Changes to a nanobody designed against a DUF192 domain-containing protein

The target was a DUF192 domain-containing protein from Bacteroidota.

Target sequence: MRLFNQYLLFALIIILTSCKETSNKVVQPIKIEFKNEGDLRVVAGTSDSLRASFKIEVADDDYEHQRGLMDRQSMENDQAMLFIFPDSNLRSFYMKSTYIPLDIIYIGQDRKIVSIRPNNKPLDETSIPSGLPAMYVLEVNAGLAEQYGMKTGDSIAFKINE

Starting nanobody, numbered sequentially: QVQLQESGGGLVQAGGSLRLSCAAAGRTSSIDTTGWFRQAPGKEREFVGTMISDDGSTYYADSVKGRFIISRDNAKNTVYLQMNSLKPEDTAVYYCAALLPTGFYYSDHHYWGQGTQVTVSS

The two are predicted to dock like this:
Amino acid sequence: MRLFNQYLLFALIIILTSCKETSNKVVQPIKIEFKNEGDLRVVAGTSDSLRASFKIEVADDDYEHQRGLMDRQSMENDQAMLFIFPDSNLRSFYMKSTYIPLDIIYIGQDRKIVSIRPNNKPLDETSIPSGLPAMYVLEVNAGLAEQYGMKTGDSIAFKINE
Amino acid sequence: QVQLQESGGGLVQAGGSLRLSCAAAGRTSSIDTTGWFRQAPGKEREFVGTMISDDGSTYYADSVKGRFIISRDNAKNTVYLQMNSLKPEDTAVYYCAALLPTGFYYSDHHYWGQGTQVTVSS
Repeated sequence: MRLFNQYLLFALIIILTSCKETSNKVVQPIKIEFKNEGDLRVVAGTSDSLRASFKIEVADDDYEHQRGLMDRQSMENDQAMLFIFPDSNLRSFYMKSTYIPLDIIYIGQDRKIVSIRPNNKPLDETSIPSGLPAMYVLEVNAGLAEQYGMKTGDSIAFKINE
Repeated sequence: QVQLQESGGGLVQAGGSLRLSCAAAGRTSSIDTTGWFRQAPGKEREFVGTMISDDGSTYYADSVKGRFIISRDNAKNTVYLQMNSLKPEDTAVYYCAALLPTGFYYSDHHYWGQGTQVTVSS
């Protein structure tokens, strides 16, 4: 009887410790700072008037392309990411692991906007296709393309810091 | 993995019509976008038009708008390029291409067919 009660007590202790809720440790998000690597202007295709100016972080290699704005918590309205590809081709982007709501702007080899995909929702893995060949992709906070009146046929001009 | 095969090329007189087919095999349900491109001798490959698989939206190069129509038959896994009012400058090898998702931030997997010759005589 004493040995059986000791096993029951140890079994109860093990069950209680095994039923200890895995602590919801607050995982502090890794803060990825915006990297100011240059400047970009969007210029109206019909008048050359300025539509918008951004400070840009540049994604121009395979690693940076694969990362994009993933795991970032925010971006300022005067900040953007510019993707630069080695060729003009059909592109598709996704909001995988992306917490910042974005407008995605596809730009052809001639530096003209070919497609604007506005208001993309965080974490949505639905495809966001360019429809037309793109060599550059500009990502800005959602709503800015409409706010600044960006249109297909507008041009980008950018300068990358040394 | 997707395999693409173009067909329907040939010789046609200016003002005539042809319909090209792009038959797809393999992981065809994963195709995001199907595109048509062409390459004339001594020129760079140029965009002709696309169809988005999700909603069937189509986009065209300015040089072919109003003359070329992209359609599809999902039961046959085939995308078509109907070419009307053909001009000598439409002479080229026509390629179809498929864009598939990579599971990353963007898609960079482009699959190409072998091409089909279209010759438009004056």

All structures were modelled, and every statement about binding is a prediction from the computed interface rather than a measurement.

In round 1, Tyr59→Ala in CDR2 left predicted binding unchanged, and the starting design was retained. Tyrosine had rested against target Gly131 and Leu132, whereas alanine reached only Leu132. The aromatic ring therefore appeared dispensable.

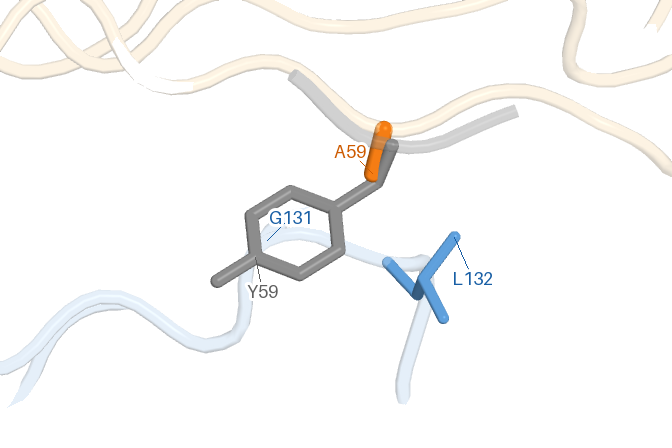
Tyr59→Ala near target Gly131 and Leu132, with the old side chain in gray, the new one in orange and target residues in blue. These views use one predicted model apiece and draw its polar contacts as dashes; the text counts only contacts that most of the models share.

Round 2 combined Ile52→Leu and Tyr59→Arg in CDR2, a pair that was predicted to be neutral and was not kept. Leucine preserved the contact with target Pro129, and arginine those with target Gly131 and Leu132. Leucine matches isoleucine in size, and arginine's long aliphatic stem can plausibly stand in for a ring.

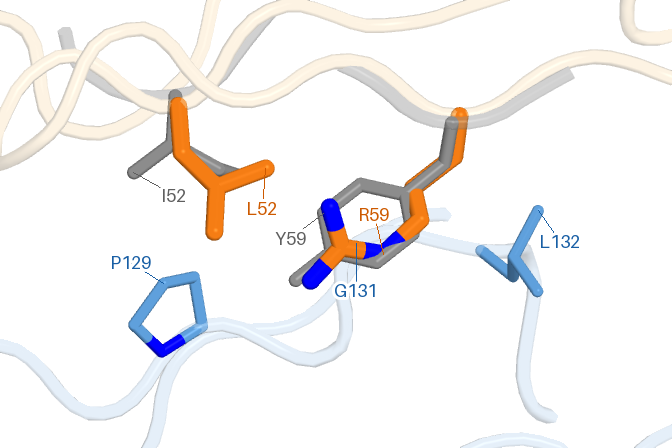
Ile52→Leu and Tyr59→Arg with target Pro129, Gly131 and Leu132.

Round 3 tested Tyr105→Phe and Ser107→Tyr in CDR3, with no predicted gain or loss, so neither was adopted. Tyr105 had lain among target Gln66, Arg67, Gly68, Met70, Phe83 and Phe93 and hydrogen-bonded to target Glu139 and the Tyr94 backbone. Phenylalanine retained only Gln66. Residue 107 exchanged its backbone pairing with target Ser92 for packing against Ser92, Tyr94 and Ser127, which may have offset the loss.

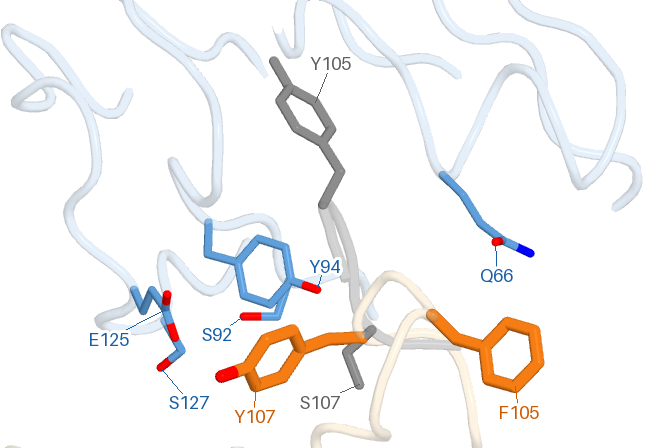
Tyr105→Phe and Ser107→Tyr with target Gln66, Ser92, Tyr94 and Ser127, the old binder overlaid on the new pose.

The CDR3 change in round 4, Asp108→Met, was also predicted to be neutral and was dropped. Aspartate had no persistent target contact in this model, while methionine reached target Ser92. Nearby, binder Tyr106 gained contact with target Tyr94 and binder Tyr105 lost target Met70, apparently an even exchange.

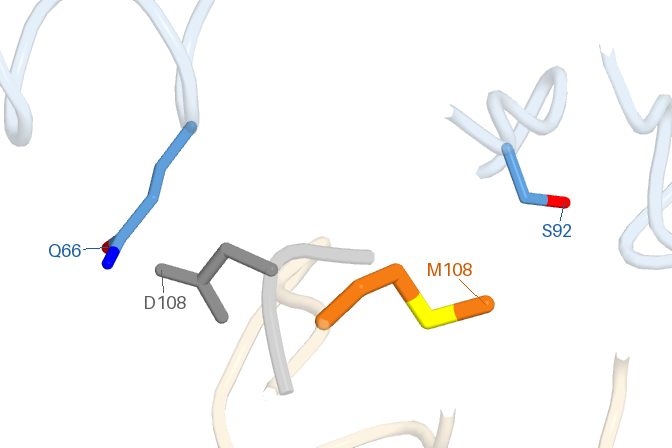
Asp108→Met with target Gln66 and Ser92.

In round 5, Pro101→Ser in CDR3 made no difference to the ranking and was set aside. Proline's packing against target Tyr94 became a hydrogen bond to the same residue, suggesting that either kind of contact could serve there.

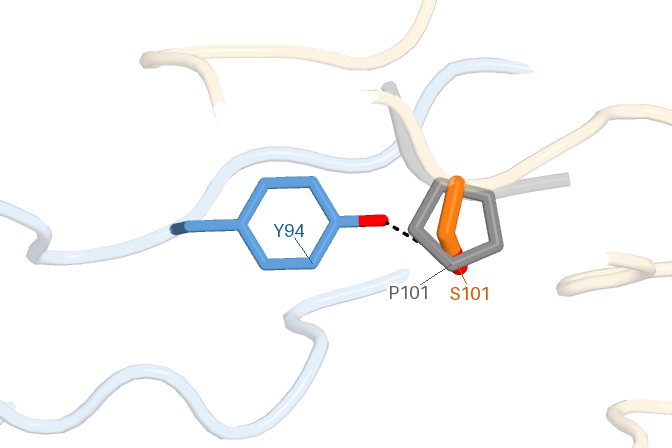
Pro101→Ser beside target Tyr94.

Round 6 paired Leu99→Pro with Phe104→Leu in CDR3 and ranked lower than the starting design, which stayed in place. Proline kept leucine's contact with target Leu90 but lost Arg91. Residue 104, previously set against target Gln66, now only grazed Gln66 and Tyr94, and the binder shifted on the target. Proline's restricted backbone may have distorted the base of the loop, although this round could not separate the two changes.

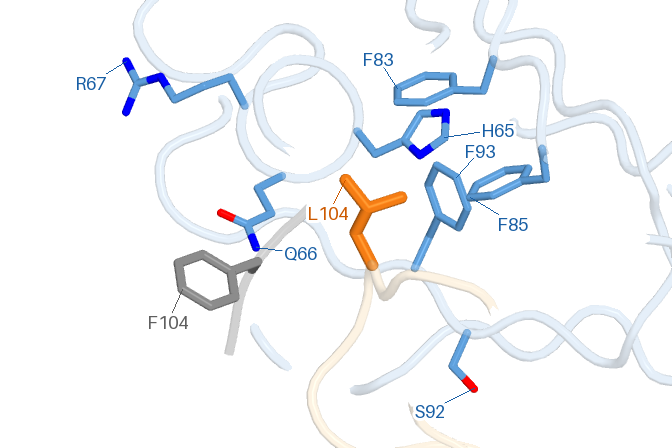
Phe104→Leu with target His65, Gln66, Arg67 and Phe93, the old binder overlaid on the new pose.

In round 7, Phe104→His and Tyr106→Ile in CDR3 reduced predicted binding and were discarded. Histidine kept the contact with target Gln66 and added Met70. Isoleucine retained target His65 and Phe85 but lost tyrosine's contacts with Gln66 and Phe93. Either the more polar ring at 104 or the altered fit at 106 could have been responsible.

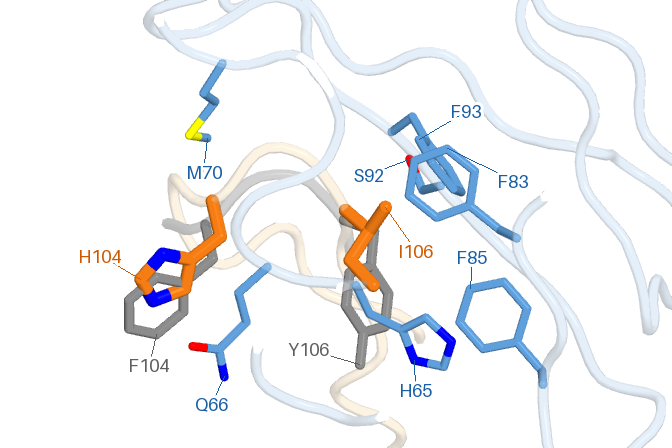
Phe104→His and Tyr106→Ile with target His65, Gln66, Met70, Phe85 and Phe93.

Round 8 tested Phe104→Leu alone, which improved predicted binding and became the best design so far. Leucine lay against target Gln66, as phenylalanine had. Its neighbor, binder Tyr105, gained hydrogen bonds to target Gln66 and the Leu69 backbone, so the smaller side chain may have let the loop settle more closely. The result also implicated Pro99 in the predicted loss of round 6.

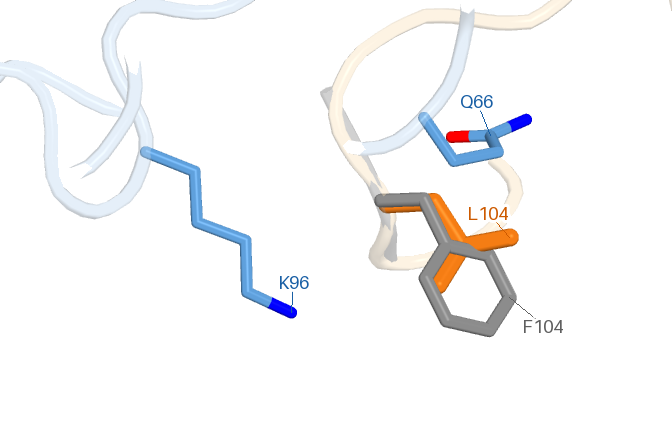
Phe104→Leu with target Gln66 and Lys96.

Round 9 introduced Leu104→Asn and Tyr106→Phe, which gave a predicted loss and were not retained. Asparagine still touched target Gln66, and phenylalanine kept tyrosine's contacts with target His65, Gln66, Phe85 and Phe93. However, the backbone hydrogen bond from binder Tyr105 to target Gln66 disappeared. A polar residue may suit position 104 less well than leucine, but neither change was isolated.

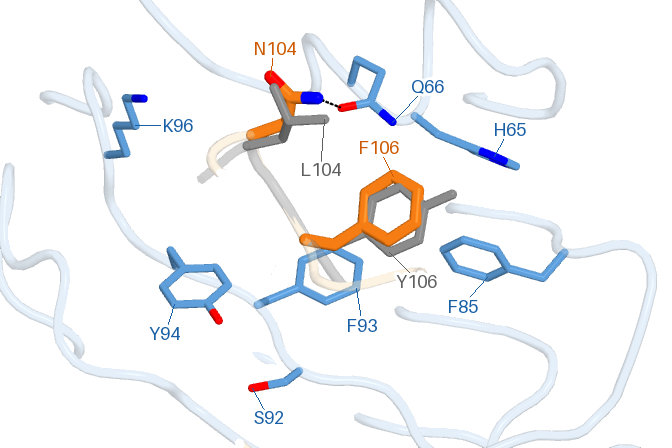
Leu104→Asn and Tyr106→Phe with target His65, Gln66, Phe85 and Phe93.

With Ile52→Phe in round 10, predicted binding was sharply reduced, and isoleucine was kept. Phenylalanine maintained the contact with target Pro129 and added Gly131, so the contacts alone did not explain the drop. Since leucine had been tolerated in round 2, a rigid ring may be too bulky beside this target loop.

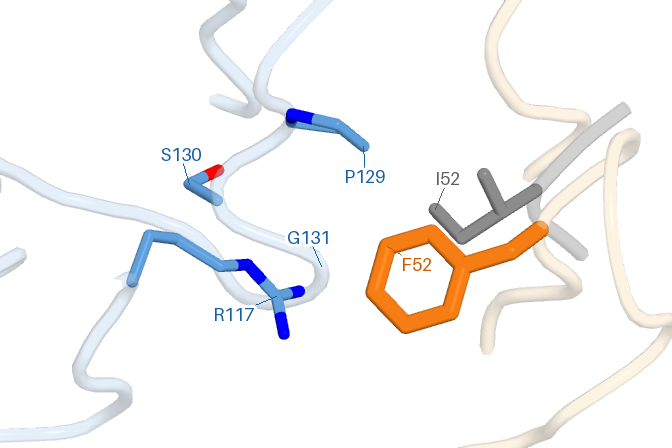
Ile52→Phe with target Arg117, Pro129, Ser130 and Gly131.

Round 11 made the CDR1 change Gly35→Leu, which was predicted to be strongly deleterious and was rejected. Glycine had only brushed target Leu90, and with leucine the binder could not be placed reliably. There was probably no room for a large side chain, either against the target or within the nanobody itself.

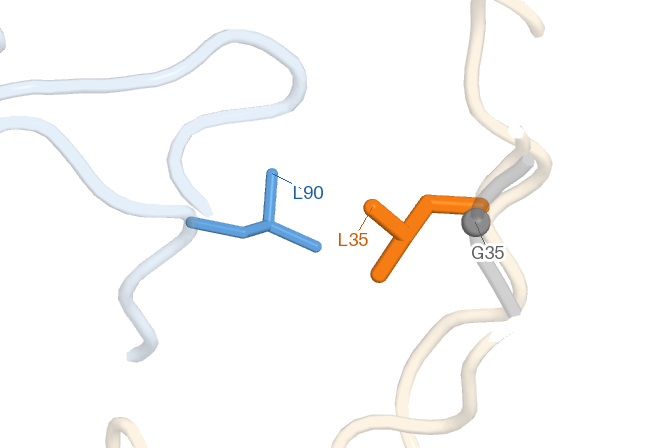
Gly35→Leu near target Leu90.

In round 12, Asp108→Leu ranked lower and was not carried forward. In the best design so far, aspartate formed a salt bridge with target Arg91, despite lying near the like-charged Asp87. Leucine replaced this with packing against target Leu90, Arg91 and Ser92, while binder Asp32 lost its hydrogen bond to target Ser92 and binder Phe37 lost target Leu90. Removing the salt bridge may have mattered, whereas methionine in round 4 had replaced an aspartate that was not yet engaged.

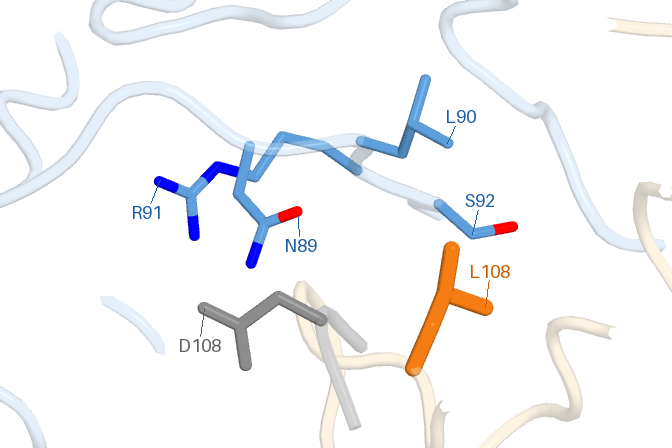
Asp108→Leu with target Asn89, Leu90, Arg91 and Ser92.

Round 13 combined Asp32→Glu in CDR1 with Tyr106→Val in CDR3, producing a predicted gain and a new best design so far. Glutamate kept aspartate's hydrogen bonds to target Ser92, Tyr94 and Ser127, and its longer chain also lay against Tyr94 and Ser127. Valine stayed against target Phe85 and Phe93, lost His65 and formed a backbone hydrogen bond to Gln66. Both the added reach at 32 and the compact fit at 106 could have contributed.

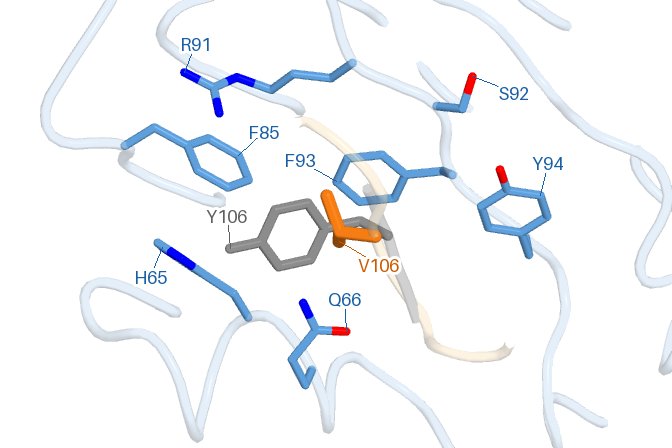
Tyr106→Val with target His65, Gln66, Phe85 and Phe93.

In round 14, Thr50→Asp in CDR2 and Tyr105→Val in CDR3 caused a large predicted loss and were discarded. No dependable binding mode emerged. Threonine had contacted target Leu90 and Gly131, so aspartate would bring a charge to a largely nonpolar surface. Valine could hardly span the site that tyrosine occupied between target Gln66, Phe93 and Glu139. Either change might have been enough.

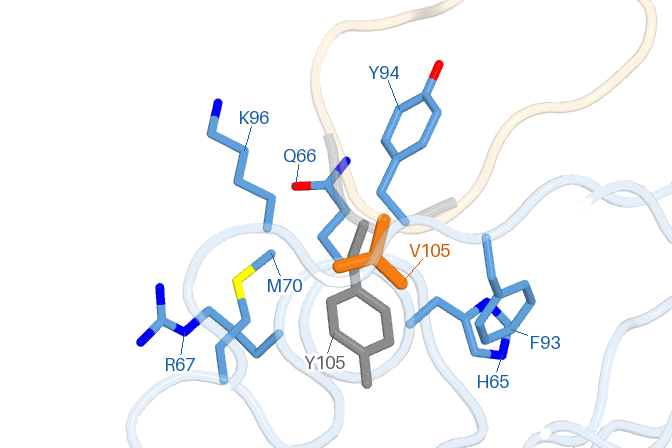
Tyr105→Val with target Gln66, Met70, Phe93 and Tyr94.

Round 15, with Leu100→Gly and Val106→Trp in CDR3, ranked much lower, and neither change was kept. Leucine's marginal contact with target Tyr94 vanished. Tryptophan touched target His65, Phe85 and Phe93 but lacked valine's backbone hydrogen bond to Gln66. The large ring may have crowded the site, or glycine may have made the loop too flexible.

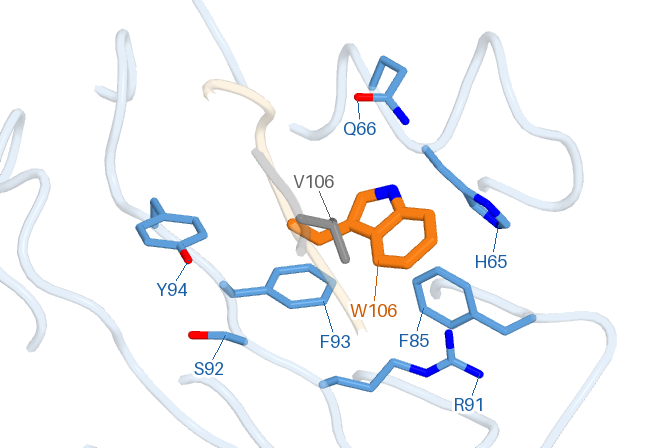
Val106→Trp with target His65, Gln66, Phe85 and Phe93.

In round 16, Ser30→Leu in CDR1 and His110→Val in CDR3 were predicted to be beneficial and gave the best design so far. Residue 30 had no lasting target contact before or after. Histidine had rested on target Leu90, whereas valine only skimmed Asn89 and Leu90. Elsewhere, binder Leu99 regained target Leu90 and binder Phe37 reached target Pro133, while other contacts were lost. The contacts offered no clear explanation, and any benefit may have been indirect.

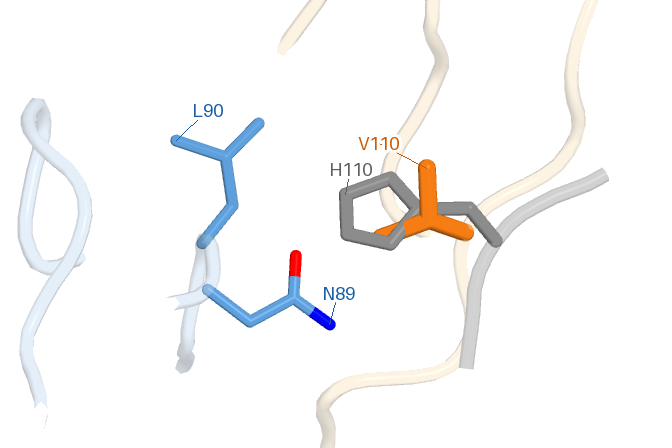
His110→Val near target Asn89 and Leu90.

Round 17 tested Glu32→Ala, which was predicted to be deleterious, so glutamate remained. Alanine lost the hydrogen bonds to target Ser92, Tyr94 and Ser127 and made only glancing contact with Ser127 and Pro129. Binder Gly103 also lost its backbone hydrogen bond to target Lys96. The carboxylate thus appeared to anchor CDR1 to this hydroxyl-rich patch and perhaps to steady CDR3.

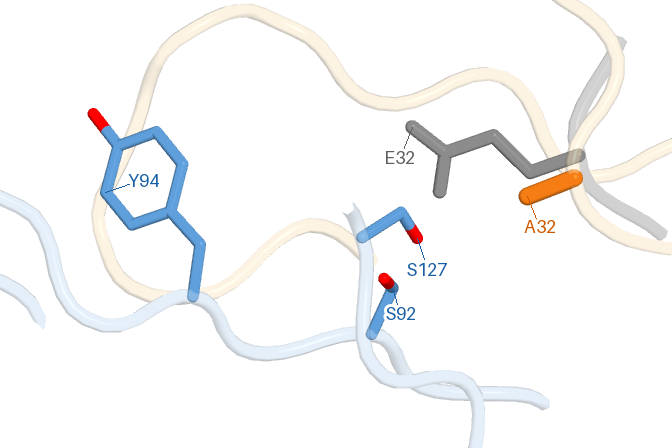
Glu32→Ala with target Ser92, Tyr94 and Ser127.

The best design overall came from round 16 and carried Ser30→Leu, Asp32→Glu, Phe104→Leu, Tyr106→Val and His110→Val. It ranked far higher than the starting design, and its interface was modelled with confidence.

Final sequence: QVQLQESGGGLVQAGGSLRLSCAAAGRTSLIETTGWFRQAPGKEREFVGTMISDDGSTYYADSVKGRFIISRDNAKNTVYLQMNSLKPEDTAVYYCAALLPTGLYVSDHVYWGQGTQVTVSS

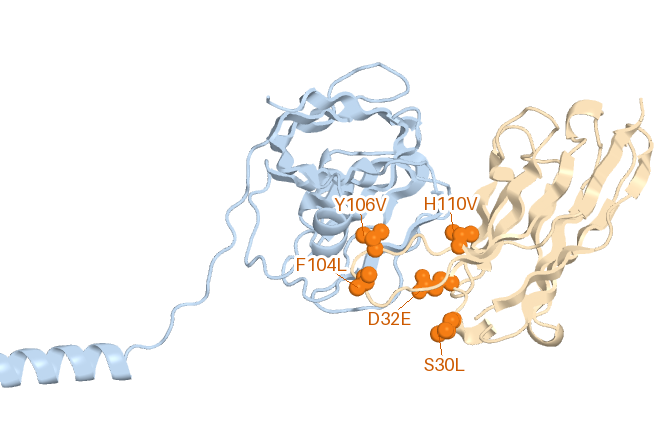
The final complex, with the target in pale blue, the binder in pale orange and side chains that differ from the start as orange spheres.

For this target, the predictions favored a CDR3 whose backbone pairs with target Ser92 and Tyr94 and whose side chains fill the site around target Gln66, Phe85 and Phe93. The preferred binder residues were leucine at 104, tyrosine at 105 and compact, nonpolar valine at 106. Tyr105 made the most extensive contacts, although phenylalanine was tolerated alongside Tyr107, and Val106 was never tested alone. Acidic side chains were favored at 32, facing the target's hydroxyl groups, and at 108 where it could reach target Arg91. Binder Phe37, Phe47, Thr50, Leu99 and a medium-sized aliphatic residue at 52 covered the nonpolar surface formed by target Leu90, Pro129, Leu132 and Pro133, while positions 59 and 101 were permissive.

The predictions argued against bulk at binder positions 35 and 52, alanine at 32, leucine at 108 and probably proline at 99. Polar residues at 104, Asp50, Val105, Gly100 and Trp106 also warranted caution, though each ranked lower only as part of a pair.